Antibody Variants Against a Chitinimonas arctica Fimbrial Protein

The target was a fimbrial protein from Chitinimonas arctica: MPTFGKTCIAQADTWVPLYTAGAGKAPTFNLNMVNCSAGVVTVGFAIGTAGVTNGDRLEFNTPLDPAGQISNVLERTGIQMSAGESIYVRASAANVVDARAYGYED

The starting binder was an antibody Fv, numbered sequentially along each chain: VH: QVQLVQSGAEVKKPGASVKVSCKAFGYTFTDYYIHWVRQAPGQGLEWVGWIDPEVDEARYAQKFQGRVTMTRDTSISTAYMELSRLRSDDTAVYYCARMNPDLSVGKMDYWGQGTMVTVSS VL: DIQMTQSPSSVSASVGDRVTIACQASQSISNFLNWYQQRPGKAPQLLIYKASNLKSGVPSRFSGSGSGTDFTLTINSLQPEDFATYYCQQNLDSPRTFGGGTKLEIK

A model of the two together, with the target as the first chain:
């Protein structure tokens, strides 16, 4: 599956856009987030239009264990979005969470 | 015009609590984070924390964790900061400031006028 | 915590002078740096965001530069209203720490 977007989330506590679906597209994707740090970090994931509002959140303040621990990864699969929507990701600490969305769009 | 109007000055005894309000005008209240910053007399600025009024989520500086609570009432476009177990070194002007949630820009573009909190025996 | 160090702590200057104020972060903050002006008895006001972008309505005599750990605020041709305290602030990570401030006084 091709990558739609990837990032290391730079700014803490900020919804960062990862991918925006183009006109006429209906993507189905997987999301992977990994905590690369030595401490617990919380993460978020949302689909929204021009930012994140109530109803957009699919993950919010989900704890990820430190790197090398069992629960240091969030994986969600088979997620669908509409044209003009964007994937947003968030982390409680700067520069320690890698996020990737990959899938198929028609 | 964007404006943040804060509640009036407070005088408190050690061990008490204070709740400062910040009422927003001229914009959609839930679209912006509210940051709280304090300034002791003759000192610099110190970040206390922020609240996302859309989801009632707050984050606090470690120094204040366990003593500060940030809340909001969206029906009156008002944010609150409550600080408990007050000490004399909590004497400061407390500011609210809104922050643009734009993912490429995190700035405190409008500030309230400040609320003086004095903690004395 | 990311520590922000400002220099000088104070500077004395005349109307029309050019002044530079330095700010150093204890680790790279990319360009996530803001500058604020605080006049005596007033709330701080945003001048510059993301190191170099002027807030709407801020006079062009103000400019910011830098990335990584080293940043500067420059004021060209000082005006009477520019005599204030200036603060930098990192906006990369929690807590959003401020520099100690630089007081700009009239000579």
């Amino acid at each position: 599956m091709p990558t739609f977007g990837k990032t290391c989330i730079a700014q803490a506590d900020t919804w960062v856009p990862l991918y925006t679906a183009g006109a006429g597209k209906a993507p189905t994707f997987n999301l992977n987030m990994v905590n690369c740090s030595a401490g617990v970090v919380t993460v978020g994931f949302a689909i929204g239009t021009a930012g994140v509002t109530n109803g957009d959140r699919l993950e919010f303040n989900t704890p990820l264990d430190p790197a090398g621990q069992i629960s240091n990864v969030l994986e969600r699969t088979g997620i669908q979005m509409s044209a003009g929507e964007s994937i947003y990701v968030r982390a409680s600490a700067a520069n320690v969470v890698d996020a990737r969305a990959y899938g198929y769009e028609d | 015009q964007v404006q943040l109007v804060q509640s009036g000055a407070e005088v408190k005894k050690p061990g008490a609590s204070v709740k400062v309000s910040c009422k927003a005008f001229g914009y959609t209240f839930t679209d912006y984070y509210i940051h709280w910053v304090r300034q002791a007399p003759g000192q610099g600025l110190e970040w206390v924390g922020w609240i996302d009024p859309e989801v009632d989520e707050a984050r606090y500086a470690q120094k204040f964790q366990g003593r500060v609570t940030m809340t909001r009432d969206t029906s009156i476009s008002t944010a609150y900061m409550e600080l408990s177990r007050l000490r004399s070194d909590d004497t400061a002007v407390y500011y609210c400031a809104r922050m643009n949630p734009d993912l490429s820009v995190g700035k405190m573009d409008y500030w309230g006028q400040g609320t003086m909190v004095t903690v004395s025996s | 915590d990311i520590q922000m160090t400002q220099s000088p702590s104070s500077v004395s200057a005349s109307v029309g002078d050019r002044v530079t104020i330095a700010c150093q972060a204890s680790q790279s903050i990319s360009n996530f740096l803001n500058w604020y002006q605080q006049r005596p008895g007033k709330a701080p006001q945003l001048l510059i965001y993301k190191a170099s972008n002027l807030k709407s309505g801020v006079p062009s005599r103000f400019s910011g530069s830098g990335s990584g750990t080293d940043f500067t605020l420059t004021i060209n041709s000082l005006q009477p209203e520019d005599f204030a305290t200036y603060y930098c602030q990192q906006n990369l990570d929690s807590p959003r720490t401020f520099g100690g401030g630089t007081k700009l006084e009239i000579k």

The site combined several target loops with a patch of strand. The light chain met the target loops at Ala10 to Asp13 and around Ala94, largely through hydrogen bonds involving backbone atoms. The heavy chain reached target Asp13, the loop at Thr53 and Asn54, and the strand residues Phe60, Asn61 and Arg90.

All structures, and whether each change helped or hurt binding, were computed and never checked by experiment. Each mutant was compared with the parent, meaning the best design up to that point.

The first mutant combined heavy-chain Trp50Glu with light-chain Leu92Tyr, Ser94Tyr and Arg96Thr, and it ranked far lower. In the parent, heavy-chain Trp50 rested against target Asp13, light-chain Ser94 hydrogen-bonded to it, and light-chain Leu92 and Arg96 bonded to the backbone of target Ala12. Glutamate beside Asp13 may have been repelled, but the mutant could not be placed reliably.

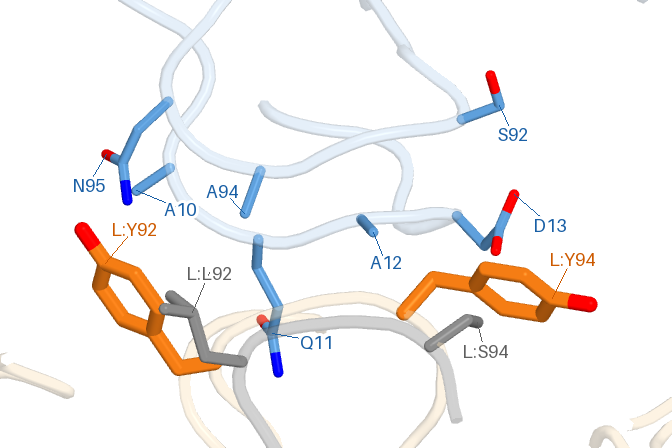
Light-chain Leu92Tyr and Ser94Tyr are overlaid on the parent's pose near target Ala12, Asp13 and Ala94, with old side chains gray, new ones orange and target residues blue. In every panel, a dashed line is a polar contact in that particular model; the text follows the consensus of the predictions, so the two can differ.

Heavy-chain Tyr33Arg and Val55Ile, with light-chain Phe32Ile and Ser94Tyr, gave a large predicted loss. No dependable complex emerged. Heavy-chain Val55 had touched target Phe60, and light-chain Phe32 had covered target Ala10 and Gln11. Both mutants so far put tyrosine at light-chain 94, suggesting limited room there.

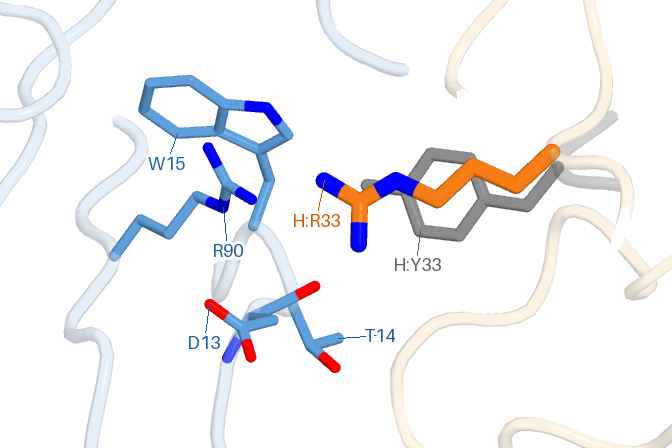
Heavy-chain Tyr33Arg is overlaid on the parent's pose near target Asp13 and Arg90.

Heavy-chain Tyr33Arg, Glu54Asp and Ser104Glu, with light-chain Leu92Gln, ranked higher, and this mutant became the parent. Where tyrosine had only grazed target Asp13, heavy-chain Arg33 packed against it and hydrogen-bonded to its backbone, despite the nearby positive charge of target Arg90. Heavy-chain Asp54 gave up packing against target Thr53 and Asn54 but formed a salt bridge with Arg57, while heavy-chain Glu104 made little contact. Light-chain Gln92 kept leucine's contacts and added a bond to the backbone of target Ala10, which an amide can offer and a hydrocarbon side chain cannot. Any of these changes could have contributed.

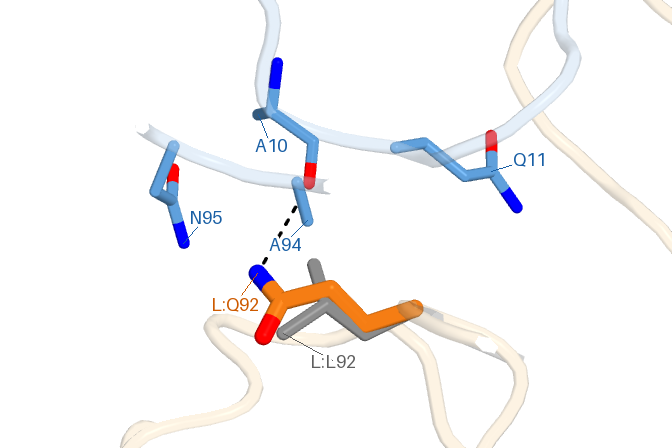
Light-chain Leu92Gln is shown with target Ala10, Gln11 and Ala94.

For heavy-chain Glu57Asp and Arg59Leu, the predicted effect was negative. Glu57 had formed a salt bridge with target Arg90, Arg59 another with target Asp13, and both had bonded to target Asn61. The shorter aspartate scarcely reached Asn61, and leucine found no lasting partner. Heavy-chain Arg33 took up a salt bridge with target Asp13, apparently too little to compensate.

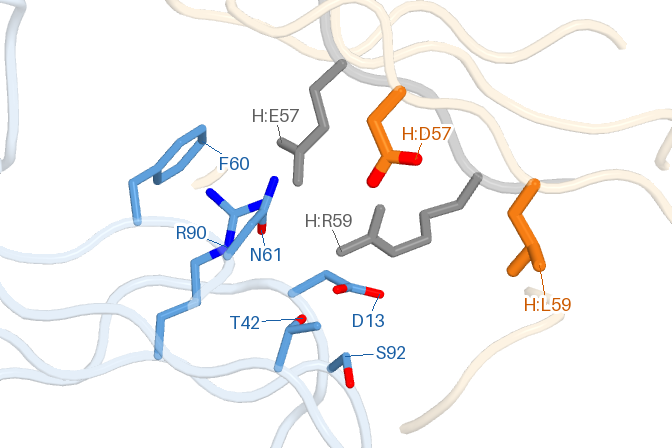
Heavy-chain Glu57Asp and Arg59Leu are shown with target Asp13, Asn61 and Arg90.

Heavy-chain Asp54Glu with light-chain Ser94Gly produced a predicted gain, and both swaps were kept. One methylene longer, the restored glutamate retained the salt bridge to target Arg57 while packing against Thr53 and Asn54 and hydrogen-bonding to both. Light-chain Ser94 had by now only brushed the target, so glycine gave up little. Better reach is a plausible explanation, although the swaps were not tested separately.

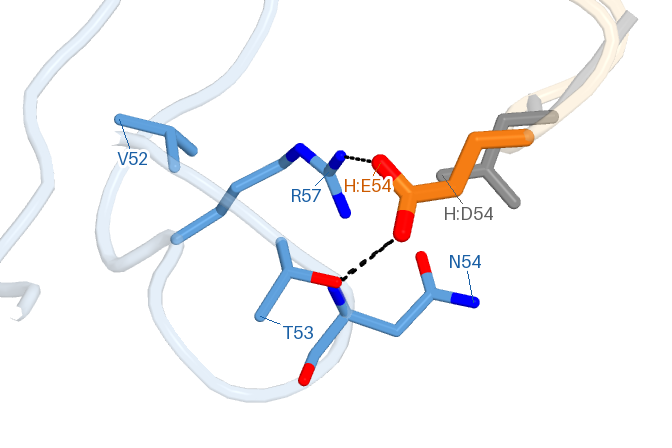
Heavy-chain Asp54Glu is shown with target Thr53, Asn54 and Arg57.

The mutant carrying heavy-chain Val105Gly and Lys107Ala ranked higher and became the parent. Neither old residue had held a steady contact, nor did Ala107, but the backbone of Gly105 hydrogen-bonded to target Gln11. Glycine permits conformations that branched valine disfavors, which may have let the loop approach. Any contribution from alanine was not evident in the contacts.

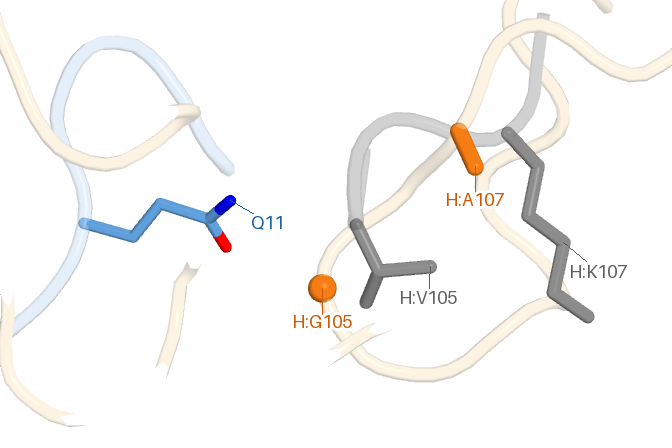
Heavy-chain Val105Gly and Lys107Ala are shown with target Gln11.

Heavy-chain Arg33Phe and Gly105Val, with light-chain Asn53Ser and Asn91Ala, brought a large predicted loss. In the parent, heavy-chain Arg33 bonded to target Asp13, and both heavy-chain Gly105 and light-chain Asn91 bonded to target Gln11. The swaps may have disturbed several of these anchors at once, but the new pose was too uncertain to tell.

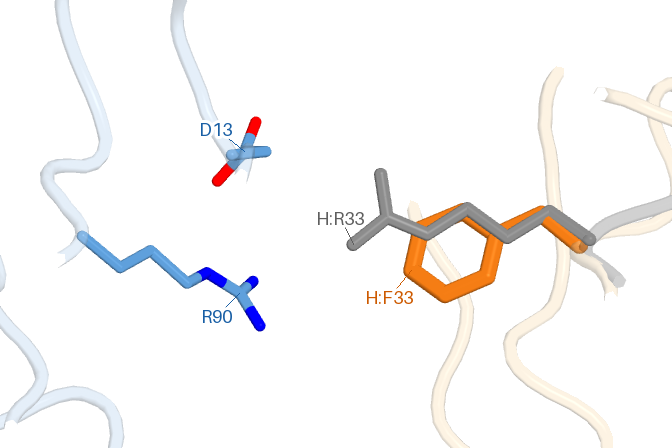
Heavy-chain Arg33Phe is overlaid on the parent's pose near target Asp13 and Arg90.

Heavy-chain Arg33Tyr and Asn100Asp, joined by light-chain Asn91Ala and Pro95Ser, ranked far lower. The model settled on no clear complex. Of the replaced residues, only heavy-chain Arg33 and light-chain Asn91 had steadily touched the target, though removing a rigid proline could also have reshaped the light-chain loop.

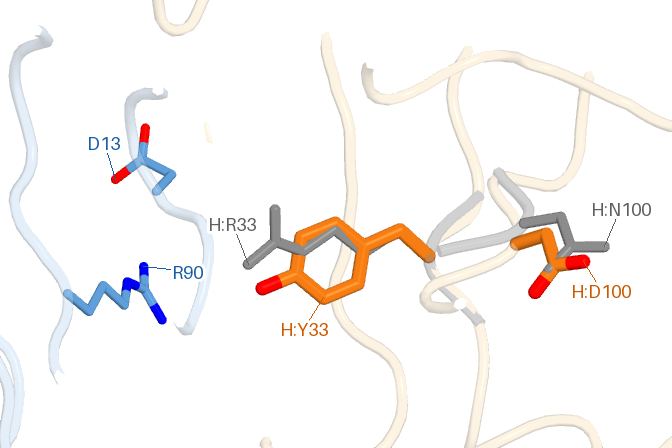
Heavy-chain Arg33Tyr and Asn100Asp are overlaid on the parent's pose with target Asp13 and Arg90.

With light-chain Gln92Tyr and Asp93Val, the predicted effect was strongly negative. The old pair had hydrogen-bonded to the target backbone at Ala10, Ala12 and Ala94. Valine's side chain cannot accept a hydrogen bond, and tyrosine is bulkier than glutamine, which may explain why no reliable pose was found.

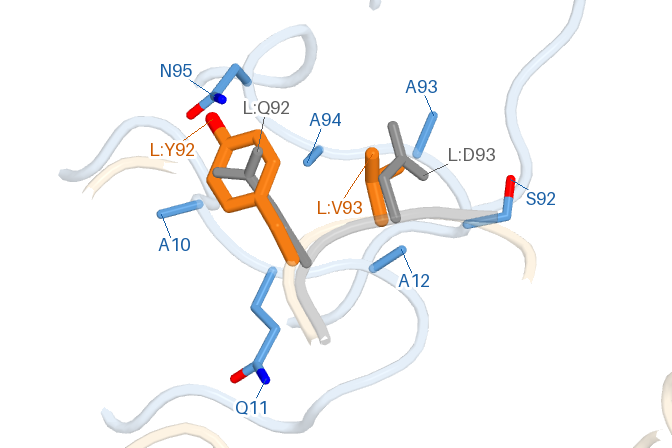
Light-chain Gln92Tyr and Asp93Val are overlaid on the parent's pose near target Ala10, Ala12 and Ala94.

Heavy-chain Arg33Tyr, Glu54Asp, Glu104Asp and Met108Leu together ranked lower. Tyr33 bonded to target Arg90 in place of the Asp13 backbone. Asp54 kept the salt bridge to target Arg57 and a bond to Asn54 but lost Thr53, again suggesting that the longer acid fitted better. Heavy-chain positions 104 and 108 had no stable contacts before or after.

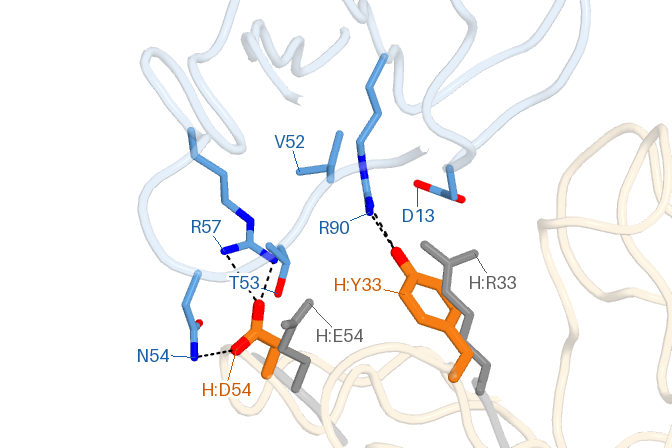
Heavy-chain Glu54Asp and Arg33Tyr are shown with target Asp13, Asn54, Arg57 and Arg90.

Light-chain Asn91Ser and Asp93Gln led to a large predicted loss. Asn91 had bonded through its backbone to target Gln11, while Asp93 had nestled against target Ala93 and Ala94 and bonded to the latter's backbone. Longer, neutral glutamine may have suited that spot poorly, though the mutant's own contacts could not be assigned.

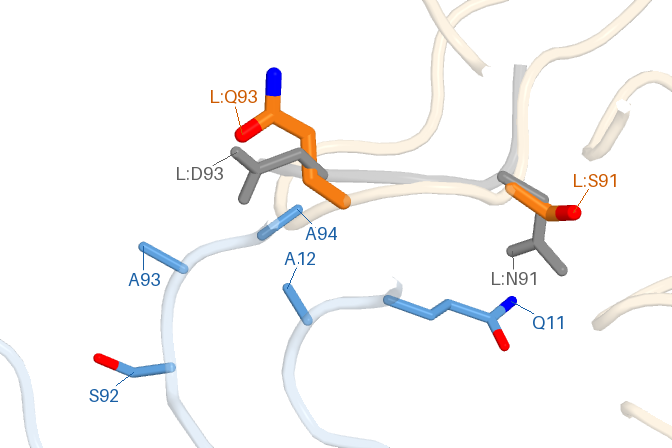
Light-chain Asn91Ser and Asp93Gln are overlaid on the parent's pose near target Gln11, Ala93 and Ala94.

Pairing light-chain Asn91Ala with Gln92Leu gave a mutant that ranked far lower. The backbone bonds to target Gln11 and Ala12 survived, but leucine lost the bond to target Ala10, and light-chain Asp93 slipped off target Ala93. These modest changes only partly explain so large a drop; the asparagine side chain may also have supported the loop's shape.

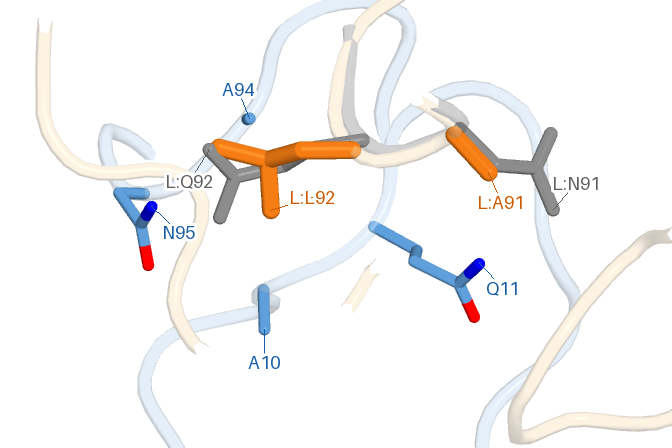
Light-chain Asn91Ala and Gln92Leu are shown with target Ala10, Gln11 and Ala94.

Heavy-chain Val55Asp, Asp102Asn and Gly106Pro, with light-chain Asp93Glu, had a strongly negative predicted effect. The antibody shifted on the target. Heavy-chain Asp55 gained a bond to target Asn61, heavy-chain Pro106 met target Gln11, and heavy-chain Asp31 engaged target Thr53 and Arg57. However, heavy-chain Arg33 and Trp50 lost their contacts with target Asp13, heavy-chain Glu54 lost its bond to target Thr53, and light-chain Glu93 missed target Ala93. The new contacts apparently could not replace the old.

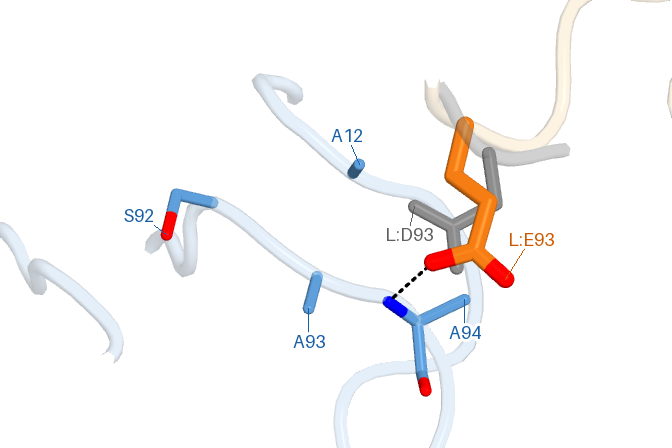
Light-chain Asp93Glu is shown with target Ala12, Ala93 and Ala94.

Heavy-chain Glu54Thr and Gly105His resulted in a large predicted loss. Short, uncharged threonine lay against target Phe60 and abandoned Thr53, Asn54 and Arg57, while histidine lacked glycine's bond to target Gln11. The salt bridges of heavy-chain Glu57 and Arg59 also disappeared, so the disturbance seemed to spread beyond the swapped residues.

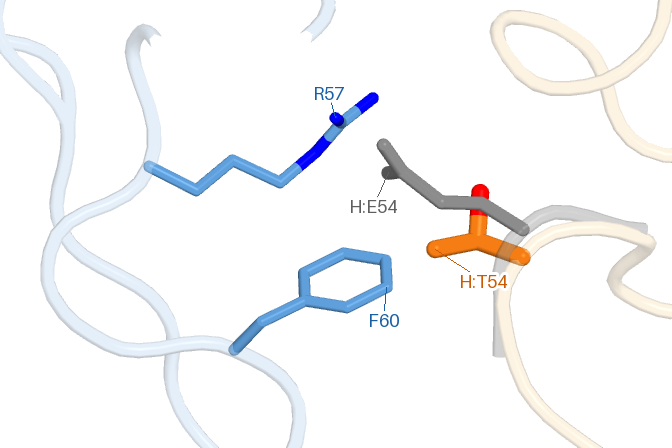
Heavy-chain Glu54Thr is shown with target Arg57 and Phe60, with the parent overlaid on the mutant's pose.

Light-chain Phe32Ser with Gln92Tyr ranked far lower. Both old residues had contacted target Ala10, and small serine probably could not replace the phenyl ring lying across Ala10 and Gln11. As with the earlier mutants bearing light-chain Tyr92, the placement was uncertain.

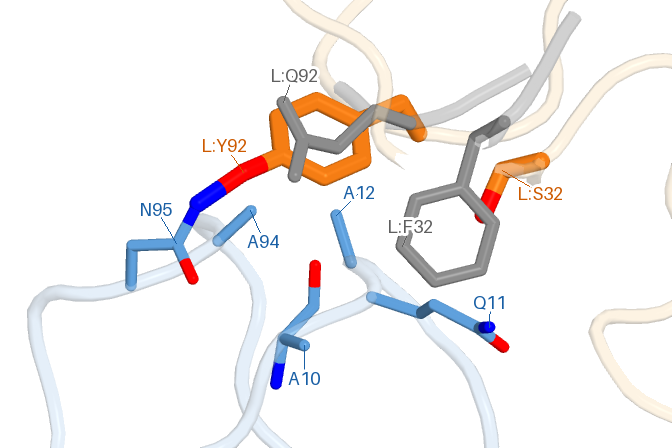
Light-chain Phe32Ser and Gln92Tyr are overlaid on the parent's pose near target Ala10, Gln11 and Ala12.

For heavy-chain Arg33Leu, Glu54Asp and Gly105Tyr plus light-chain Asp93Tyr, the predicted loss was large. The replaced residues had bonded to target Asp13, Thr53, Gln11 and Ala94, respectively. Two bulky rings in place of small residues may have crowded the interface, but there was no trustworthy pose to confirm it.

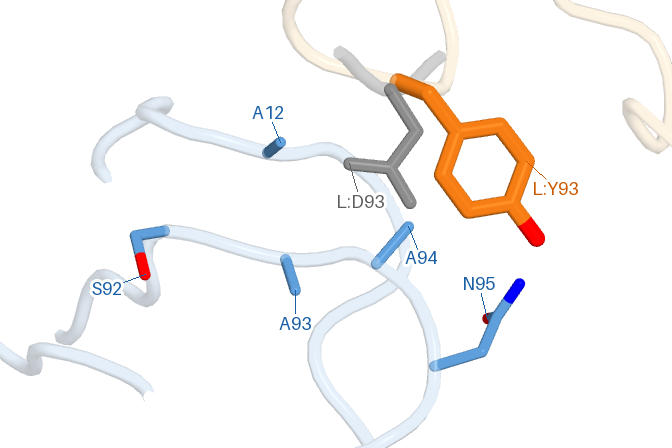
Light-chain Asp93Tyr is overlaid on the parent's pose near target Ala12, Ala93 and Ala94.

Heavy-chain Arg33Tyr and Arg59His ranked far lower. Both arginines had held target Asp13, one by its backbone and the other by its charge, and no convincing complex formed without them. Tyr33 had allowed a defined pose in other designs, so the shorter, mostly neutral histidine, or the combination, was the likelier cause.

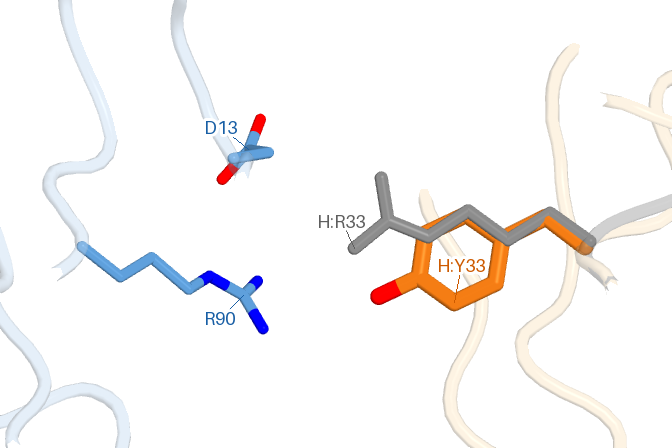
Heavy-chain Arg33Tyr is overlaid on the parent's pose near target Asp13 and Arg90.

With heavy-chain Glu57Met and Arg59Tyr and light-chain Asn91His and Gln92Arg, the predicted effect was strongly negative. The heavy-chain swaps removed the charges paired with target Arg90 and Asp13, and the light-chain swaps altered residues bonded to target Ala10 through Ala12. The pose was unresolved, and either pair could have been responsible.

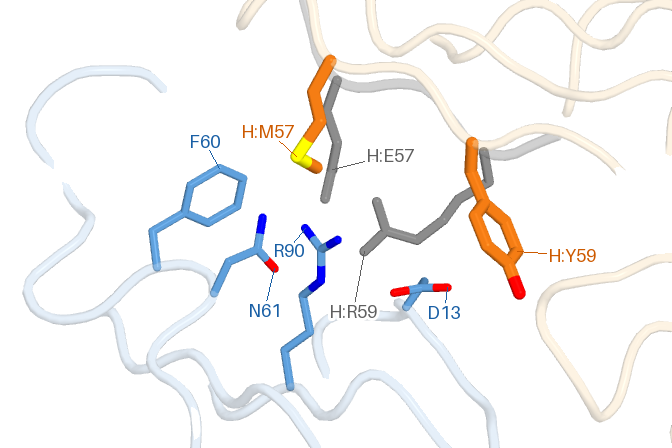
Heavy-chain Glu57Met and Arg59Tyr are overlaid on the parent's pose near target Asp13, Asn61 and Arg90.

The best design was therefore the sixth mutant, which ranked far higher than the start and had a confidently predicted interface. It carried heavy-chain Tyr33Arg, Ser104Glu, Val105Gly and Lys107Ala, with light-chain Leu92Gln and Ser94Gly.

Its sequence was: VH: QVQLVQSGAEVKKPGASVKVSCKAFGYTFTDYRIHWVRQAPGQGLEWVGWIDPEVDEARYAQKFQGRVTMTRDTSISTAYMELSRLRSDDTAVYYCARMNPDLEGGAMDYWGQGTMVTVSS VL: DIQMTQSPSSVSASVGDRVTIACQASQSISNFLNWYQQRPGKAPQLLIYKASNLKSGVPSRFSGSGSGTDFTLTINSLQPEDFATYYCQQNQDGPRTFGGGTKLEIK

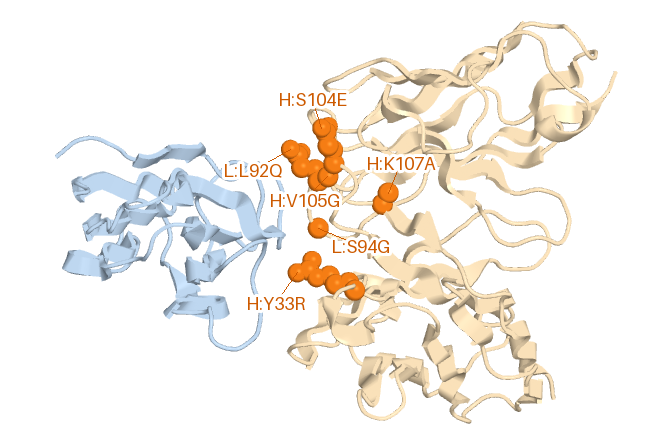
The whole final complex is shown with the target pale blue, the binder pale orange and side chains differing from the start as orange spheres.

Overall, the predictions favored long, charged side chains matched to the target's charges: heavy-chain Glu54 for target Arg57 and the Thr53 loop, heavy-chain Glu57 for target Arg90, and heavy-chain Arg33 and Arg59 around target Asp13. Along the alanine-rich target loops, they favored hydrogen bonds to the backbone from light-chain Gln92, Asp93 and Arg96, with light-chain Asn91 and flexible heavy-chain Gly105 holding target Gln11. Heavy-chain Trp50 and Val55 and light-chain Phe32 supplied nonpolar packing.

The predictions disfavored shortening or neutralizing the charged anchors, replacing light-chain Asn91 or Asp93, and placing rings at light-chain 92 to 94 or heavy-chain 105. Because every mutant combined swaps, these preferences were inferred from patterns across the series, and no single residue's contribution was isolated.